Designing a minibinder for a probable nicotinate-nucleotide adenylyltransferase

A leucine in a surface loop of the target, a probable nicotinate-nucleotide adenylyltransferase, offers a binder both a greasy side chain to cover and a backbone to hydrogen-bond with. All structures and binding outcomes here are computed, not measured.

Target sequence: MVQKTQQTPDSPSSFKELHPSSIPSNEEGGLKVGIFGGSFDPIHNGHIALAKAFLIEKELDEVWFMVSPQNPFKVNQRLLDDHLRLEMVRLAILDEPHFKASDYEFHLSKPSYTWNTLQHLKHDFPHHTFTLLVGGDNWKAFNHWYHAEDIITHYHIVVYPRRDHTPSSSLLPKNVSILQTPLIDISSTAIRERVKQGEPITGWVPSRIENAILQYYK

Starting binder, 64 residues: MTKEEKKEAFTKFIEEMMAYRIKNGIDPKDLPPGIFQKLYDEFMSNPDITIEDIVKKFKKFRDK

Predicted complex (target, then binder):
């Protein structure tokens, strides 16, 4: 088995059976972690701004940018290679000490279902708490997610507004709240389209990855 | 060198290394994961380290 090569201290090298903990505790060195899952195809300044708002508003210790791997069952999906997207996330957050880029889902069974990811995270990090950040468009379809009711029962979900997908605060489930942030008008789709058309993207993405994005999505 | 000047110098280093890798078709998986973060943290925390030192350290990691 190819070992994960990123790490200090040692990452879990492969999934190992852990002794179950029946009593999780944040007080025993656990972190409050926000999970910002996405394809990040590419990551952009809107994602950075959302993660900053998420970190502060929910008083998190860290935000993990959980990069989605390519889905082998979606053969016509045009997604930049997952390690290239991961590397761009790493470079984009280079100067953000509370942000972590994560390839955690790369090492799980595909397709990558959020429920499975959260269950593995709970097993590997039993003292951490996890809060999930979800876009308003994804929240609109959330009831179709694999084990959606289990996710809401066991985890807090924070929804951020999207153009045409601003959630109403009325009738939200108990564990669901809305992130208080302005609408983010940057999208990865718009960036990819501008690159193909030869339009500039300056200011839409961190400068240190701008040229790579121009090359990867040309 | 101010903090901002060091960040700008490191950003230029990143841009040059990314351009080199892309031009030469070098797969990022051939480098240690998180190598740039490790070098960034070292560069920002130590006033005596120059960008030339960072370039030398990067080459050592790549050549292993």
């Amino acid at each position: 088995m190819v070992q994960k090569t990123q790490q200090t201290p040692d990452s879990p090298s492969s999934f190992k059976e852990l002794h179950p903990s029946s009593i999780p505790s944040n007080e025993e060195g656990g972190l409050k972690v926000g999970i910002f899952g996405g394809s990040f195809d590419p990551i952009h300044n809107g994602h950075i701004a959302l993660a900053k708002a998420f970190l502060i508003e929910k008083e998190l210790d860290e935000v993990w940018f959980m990069v989605s791997p390519q889905n082998p069952f979606k053969v016509n999906q045009r997604l930049l290679d997952d390690h290239l997207r991961l590397e761009m996330v790493r470079l984009a957050i280079l100067d953000e000490p509370h942000f972590k880029a994560s390839d955690y889902e790369f090492h799980l069974s595909k397709p990558s279902y959020t429920w499975n990811t959260l269950q593995h995270l709970k097993h590997d990090f039993p003292h951490h708490t996890f809060t999930l950040l979800v876009g308003g468009d994804n929240w609109k379809a959330f009831n179709h997610w694999y084990h959606a009711e289990d996710i809401i029962t066991h985890y807090h979900i924070v929804v951020y507004p999207r153009r045409d997908h601003t959630p109403s605060s009325s009738l939200l489930p108990k564990n669901v709240s809305i992130l208080q942030t302005p609408l983010i008008d940057i999208s990865s789709t718009a960036i990819r389209e501008r690159v193909k058309q030869g339009e500039p993207i300056t200011g839409w993405v961190p400068s240190r990855i701008e040229n790579a994005i121009l090359q990867y999505y040309k | 060198m101010t903090k901002e000047e060091k960040k700008e110098a490191f950003t230029k280093f990143i841009e040059e290394m990314m351009a080199y890798r892309i031009k030469n078709g070098i797969d990022p998986k051939d480098l240690p994961p998180g190598i740039f973060q490790k070098l960034y943290d070292e560069f920002m925390s130590n006033p005596d380290i120059t960008i030339e030192d960072i370039v030398k350290k990067f080459k050592k990691f790549r050549d292993k």

That leucine is Leu94. Binder residues Phe10, Gln37 and Tyr40 surround it, with Gln37 bonding to its backbone, while the binder's Ile14, Met18 and Phe36 cover target Leu91 on the adjoining helix. Each variant makes substitutions in the incumbent, the best binder so far, and is compared with it.

Problem 1. Does the I14W/Y40L variant show enhanced predicted affinity over the starting design?

Solution. No, greatly diminished. In the binder, Ile14 on helix 1 meets target Leu91, and Tyr40 on helix 2 covers target Leu94 and Asp95. The variant has no reliable pose. Tryptophan may crowd the first patch while leucine covers less of the second.

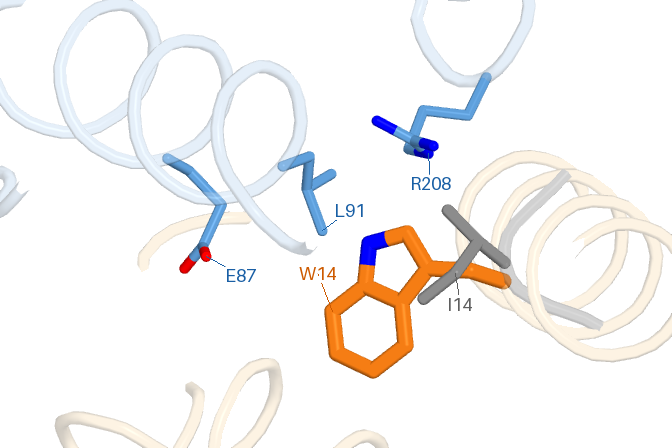
I14W laid onto the earlier pose near target Glu87, Leu91 and Arg208, with the old side chain gray, the new one orange and target residues blue. Only one of the repeated predictions is pictured each time, with dashes for its possible hydrogen bonds; some don't hold up in repeat predictions, and the text doesn't count them.

Problem 2. Is it correct to say that I14W/K29E outperforms the incumbent in predicted binding?

Solution. Incorrect; it underperforms badly and cannot be placed with confidence. Binder loop residue Lys29 originally rests against target His83. The recurrence of Trp14 casts suspicion on bulk beside target Leu91, though neither variant isolates it.

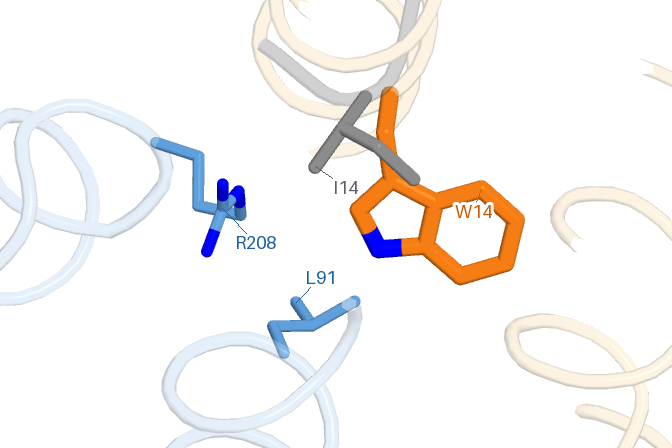
I14W on the earlier pose, near target Leu91 and Arg208.

Problem 3. Does E15Y/I22M outperform the incumbent at modelled binding?

Solution. No, it underperforms by far, with no dependable pose. On binder helix 1, Glu15 only grazes target Ser207 and Arg208, while Ile22 nestles against target Ala212, Gln215 and Tyr216. Tyrosine may be too large, or flexible methionine may fit less snugly than branched isoleucine.

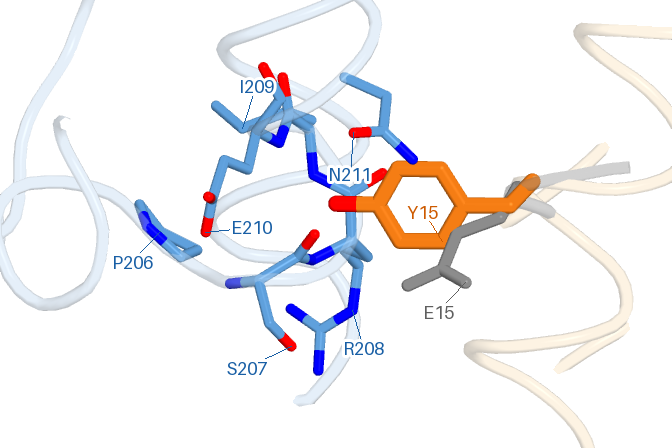
E15Y on the earlier pose, beside target Pro206 through Asn211.

Problem 4. Does I14W/I22L bring about stronger predicted binding than the incumbent's?

Solution. No, binding weakens sharply, and the pose is uncertain. Leucine keeps binder position 22 hydrophobic but moves its branch point. Since Trp14 is present again, this says little about leucine itself.

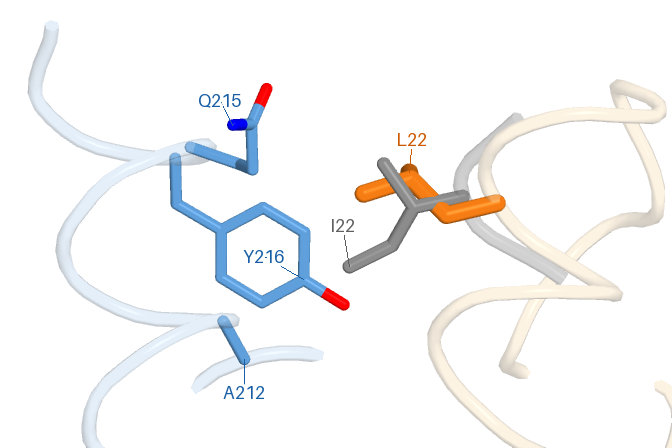
I22L on the earlier pose, near target Ala212, Gln215 and Tyr216.

Problem 5. What is your verdict on F10V/P33Y: a help, a hindrance, or neither for predicted binding?

Solution. A major hindrance, leaving no clear binding mode. Valine may be too short to reach target Leu94 as Phe10 does from binder helix 1. Binder Pro33 only brushes target Arg90, but its rigid ring may help shape its own loop.

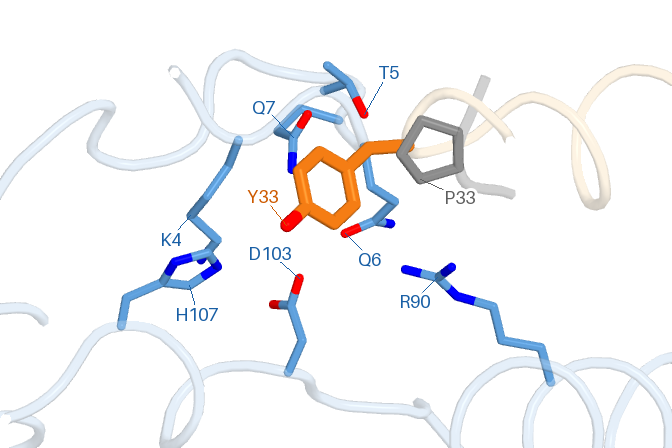
P33Y on the earlier pose, with target residues including Arg90, Asp103 and His107.

Problem 6. Does G34L/Y40N show enhanced predicted affinity over the incumbent?

Solution. No, much diminished, and no convincing pose emerges. Binder Gly34 hardly meets target Arg90, but glycine permits loop geometry that leucine resists. Asparagine also lacks the broad ring that Tyr40 lays over target Leu94 and Asp95. Either could matter.

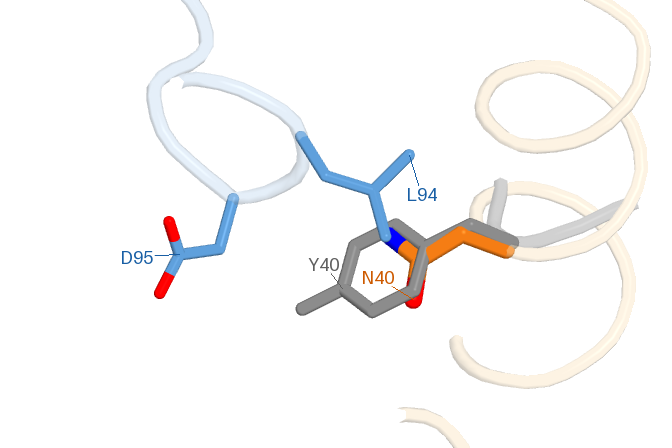
Y40N on the earlier pose, near target Leu94 and Asp95.

Problem 7. Is it correct to expect E15G/P33I to outperform the incumbent in binding?

Solution. Incorrect; it is predicted to fall far short, without a settled pose. Binder Glu15 and Pro33 scarcely touch the target, so lost contacts explain little. Glycine may loosen helix 1, and removing proline may relax the loop.

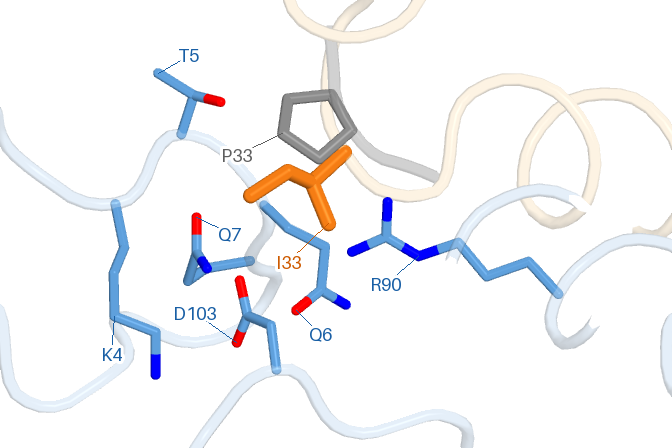
P33I on the earlier pose, with target residues including Arg90 and Asp103.

Problem 8. Does F10Q/F36Y outperform the incumbent at computed binding?

Solution. No, it underperforms heavily, and its placement is unreliable. Binder Phe10 covers target Leu94, and Phe36 on helix 2 covers target Leu91. Both substitutions bring polar groups toward leucine side chains that cannot hydrogen-bond, a plausible cost.

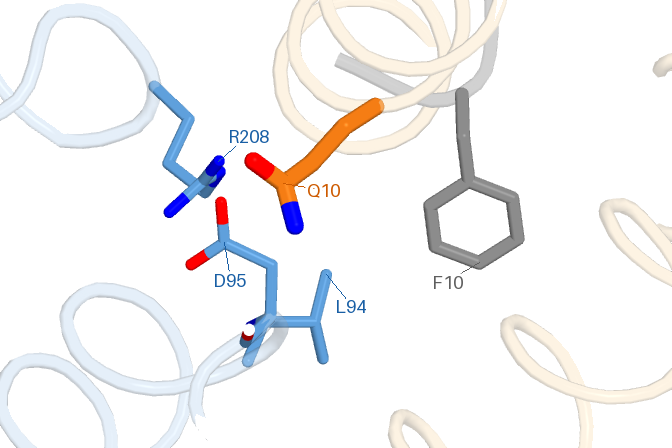
F10Q on the earlier pose, near target Leu94, Asp95 and Arg208.

Problem 9. Does E15Y/Q37L bring about stronger modelled binding than the incumbent's?

Solution. No, binding weakens greatly, with no trustworthy pose. Leucine's side chain cannot make the hydrogen bond from binder Gln37, on helix 2, to the target's Leu94 backbone. Bulky Tyr15 may share the blame.

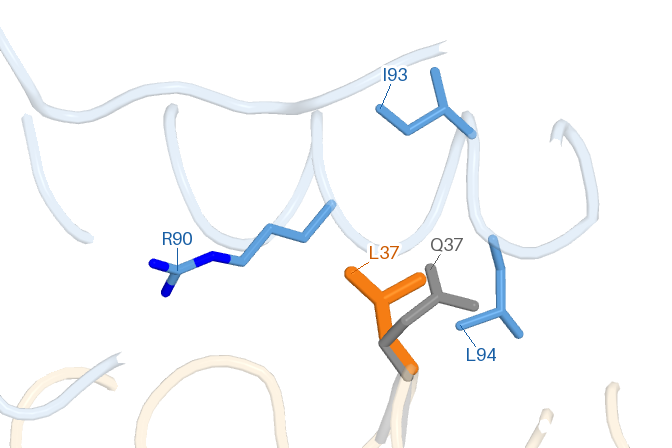
Q37L on the earlier pose, near target Arg90, Ile93 and Leu94.

Problem 10. Is I14V/E15N a help, a hindrance, or neither for predicted binding?

Solution. A large help, and this variant becomes the incumbent. Binder Val14 keeps the contact with target Leu91 and adds Arg208. Where Glu15 only skimmed the target, Asn15 hydrogen-bonds to the backbone of Ser207 and Asn211 and lies against Arg208 and Asn211. Binder Thr11, already against target Arg208, gains Ser207.

The shorter side chains may let helix 1 settle closer, and asparagine's amide suits exposed backbone because it both donates and accepts hydrogen bonds. Both substitutions are carried forward, and the credit cannot be divided.

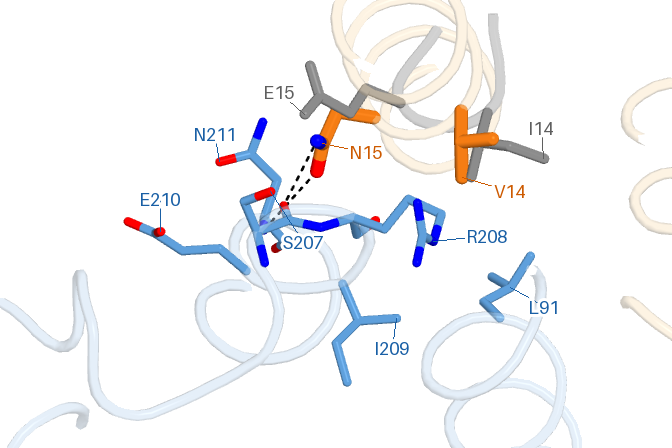
I14V/E15N with target Leu91 and Ser207 through Asn211.

Problem 11. Does K7E/Y40Q show enhanced predicted affinity over the new incumbent?

Solution. No, severely diminished, and the pose is unresolved. Lys7 on binder helix 1 sits just within reach of target Asp95, which glutamate could repel. Gln40 also gives up the aromatic cover over target Leu94 and Asp95.

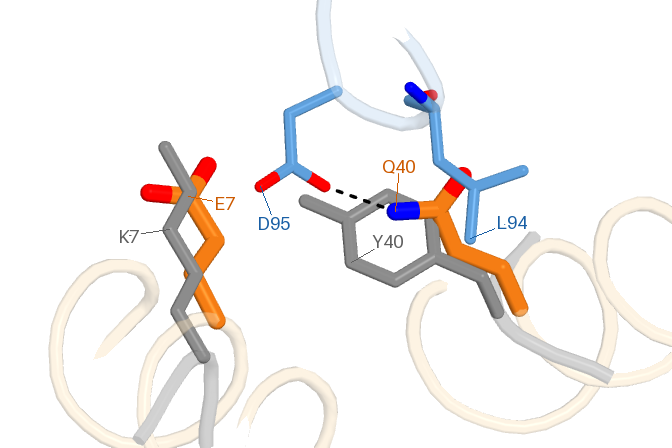
K7E/Y40Q with target Leu94 and Asp95.

Problem 12. Is it correct to say that T11Q/I22E outperforms the incumbent in modelled binding?

Solution. Incorrect; it does far worse and finds no secure pose. Glutamine may be too long for binder Thr11's place against target Ser207 and Arg208. Glu22 brings a charge to where isoleucine meets target Ala212, Gln215 and Tyr216, and burying it is probably costly.

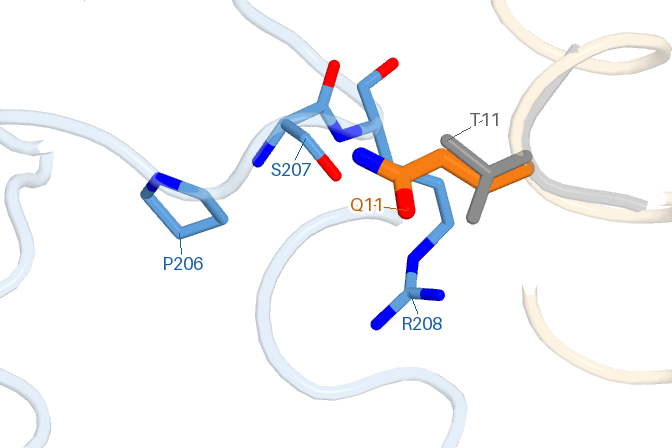
T11Q on the earlier pose, near target Pro206, Ser207 and Arg208.

Problem 13. Does P33V/Q37I outperform the incumbent at predicted binding?

Solution. No, it underperforms by a wide margin, with its position in doubt. Binder Pro33 has no lasting target contact here, so any effect is probably indirect. Isoleucine, like leucine, lacks the amide that binder Gln37 offers the target's Leu94 backbone.

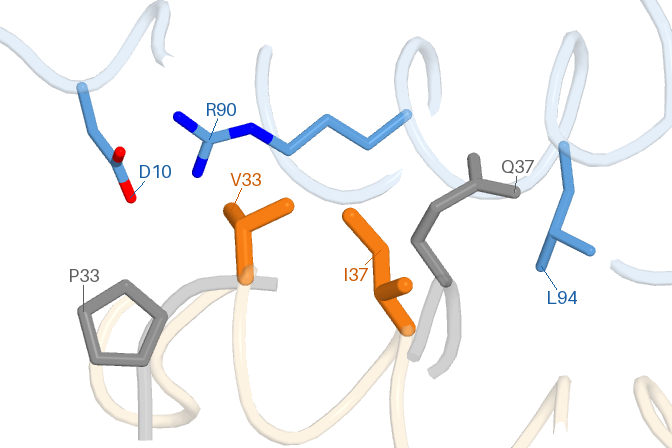
P33V/Q37I on the earlier pose, near target Asp10, Arg90 and Leu94.

Problem 14. Does M18F/R21K bring about stronger computed binding than the incumbent's?

Solution. No, binding weakens greatly, and the pose shifts. On binder helix 1, Met18 touches target Glu87 and Leu91, whereas Phe18 touches Leu91, Ala212 and Tyr216. Binder Arg21 forms a salt bridge with target Glu87 and a hydrogen bond with Tyr216; Lys21 keeps neither.

Binder Ile22 loses target Ala212 and binder Pro28 loses target Glu87. New hydrogen bonds from binder Thr11 and Asn15 to target Arg208 and Asn211 evidently do not compensate. Lysine may lack arginine's reach, or the rigid phenyl ring may displace the helix.

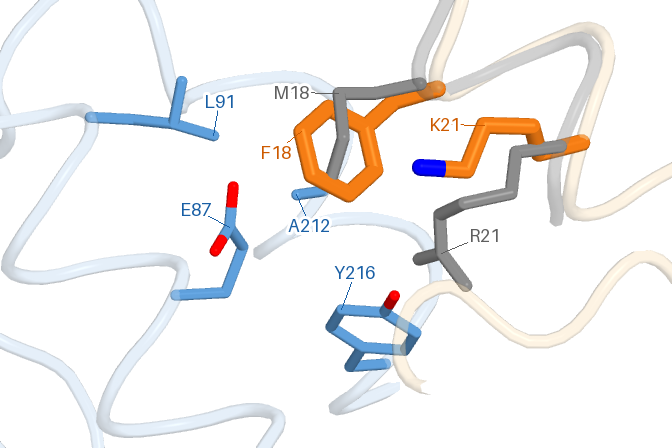
M18F/R21K with target Glu87, Leu91, Ala212 and Tyr216.

Problem 15. What is your verdict on T11Q/Y40Q: a help, a hindrance, or neither for predicted binding?

Solution. A serious hindrance, with no credible pose. Glutamine may fit poorly both at binder Thr11's seat against target Ser207 and Arg208 and at Tyr40's against target Leu94 and Asp95. Both substitutions appear in earlier losing pairs, but neither is tested alone.

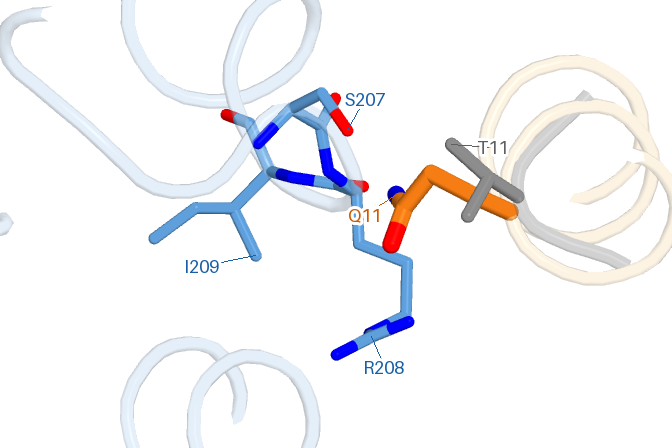
T11Q on the earlier pose, near target Ser207, Arg208 and Ile209.

Problem 16. Does D27Y/Q37V show enhanced predicted affinity over the incumbent?

Solution. No, greatly diminished, despite added contacts. Binder loop residue Asp27 only grazes target His83, whereas Tyr27 hydrogen-bonds to target Asp81 and leans on it and Leu84. Binder Met18 gains target Ala212 and Tyr216, while Arg21 loses its bond to that tyrosine. Binder Val37 still touches target Leu94 but makes no backbone hydrogen bond, a loss that may outweigh the gains.

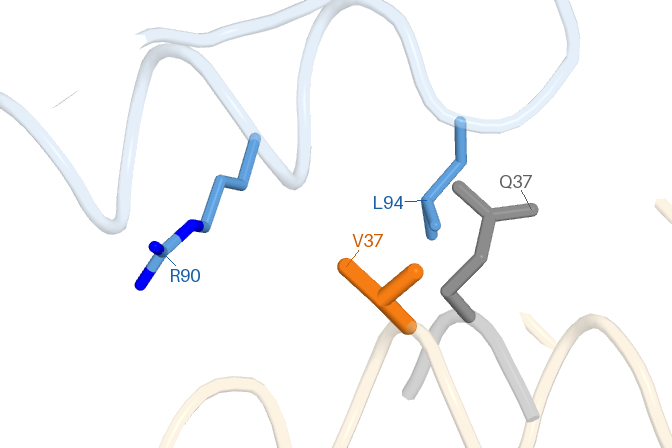
Q37V with target Arg90 and Leu94.

Problem 17. Is it correct to say that N15E/Q37Y outperforms the incumbent in predicted binding?

Solution. Incorrect; it underperforms severely and has no well-defined pose. The binder gives up the amides that bond to target backbone at Ser207, Asn211 and Leu94, probably loosening the grip of both helices.

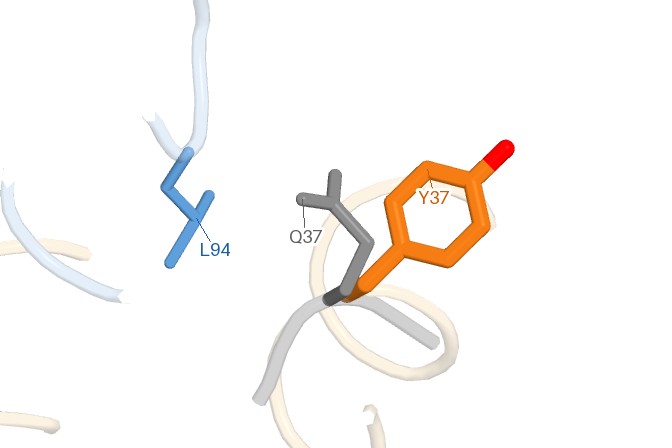
Q37Y on the earlier pose, near target Leu94.

Problem 18. Does D27L/F61I outperform the incumbent at modelled binding?

Solution. Yes, it outperforms, and both substitutions are kept. Binder Leu27 gives up aspartate's faint touch on target His83, and position 61 on binder helix 3 has no persistent target contact before or after. Binder Arg21 loses its hydrogen bond to target Tyr216, and binder Lys29 leaves target His83. The contacts do not explain the gain; an effect on the binder's own fold is possible.

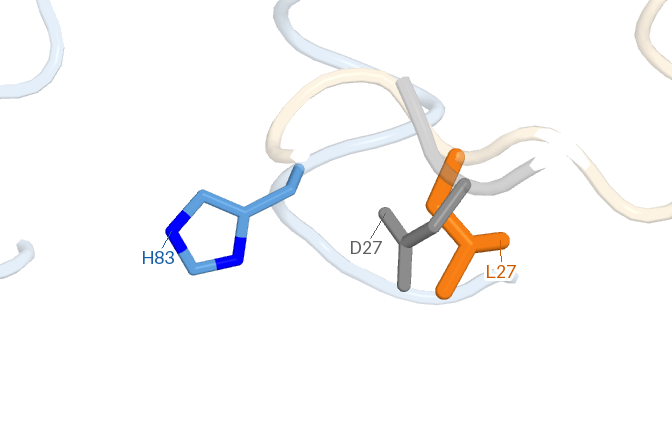
D27L with target His83.

The best design overall carries I14V/E15N/D27L/F61I and is predicted to bind far better than the start, with a confidently modelled interface.

Its sequence: MTKEEKKEAFTKFVNEMMAYRIKNGILPKDLPPGIFQKLYDEFMSNPDITIEDIVKKFKKIRDK

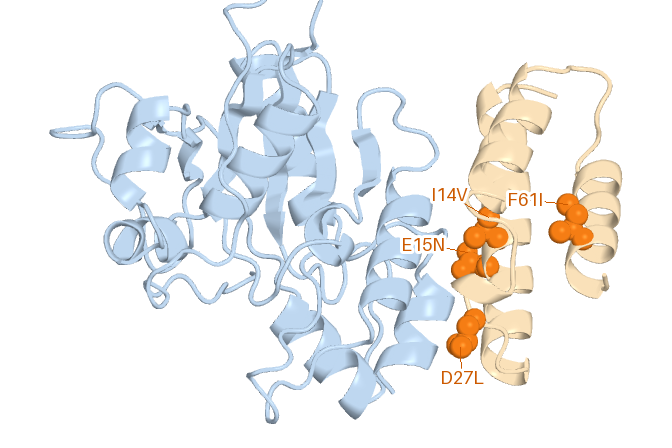
The final complex, with the target pale blue, the binder pale orange and side chains that differ from the start as orange spheres.

The predictions favor hydrophobic cover for the target's two central leucines: binder Val14, Met18 and Phe36 over Leu91, and the rings of Phe10 and Tyr40 over Leu94. At the edges, binder Ile22 supplies a branched nonpolar group for target Ala212, Gln215 and Tyr216, compact Thr11 meets target Ser207 and Arg208, and Pro28 rests on target Leu84 and Glu87.

They also favor well-placed polar anchors: amides at binder positions 15 and 37 to bond with target backbone, and arginine at 21 to pair with target Glu87.

They disfavor variants with tryptophan at binder position 14, glutamine at 11, a replacement for Ile22 or Pro33, no ring at 10 or 40, or no amide at 37. Because every substitution comes paired with another, these preferences for single positions remain inferences.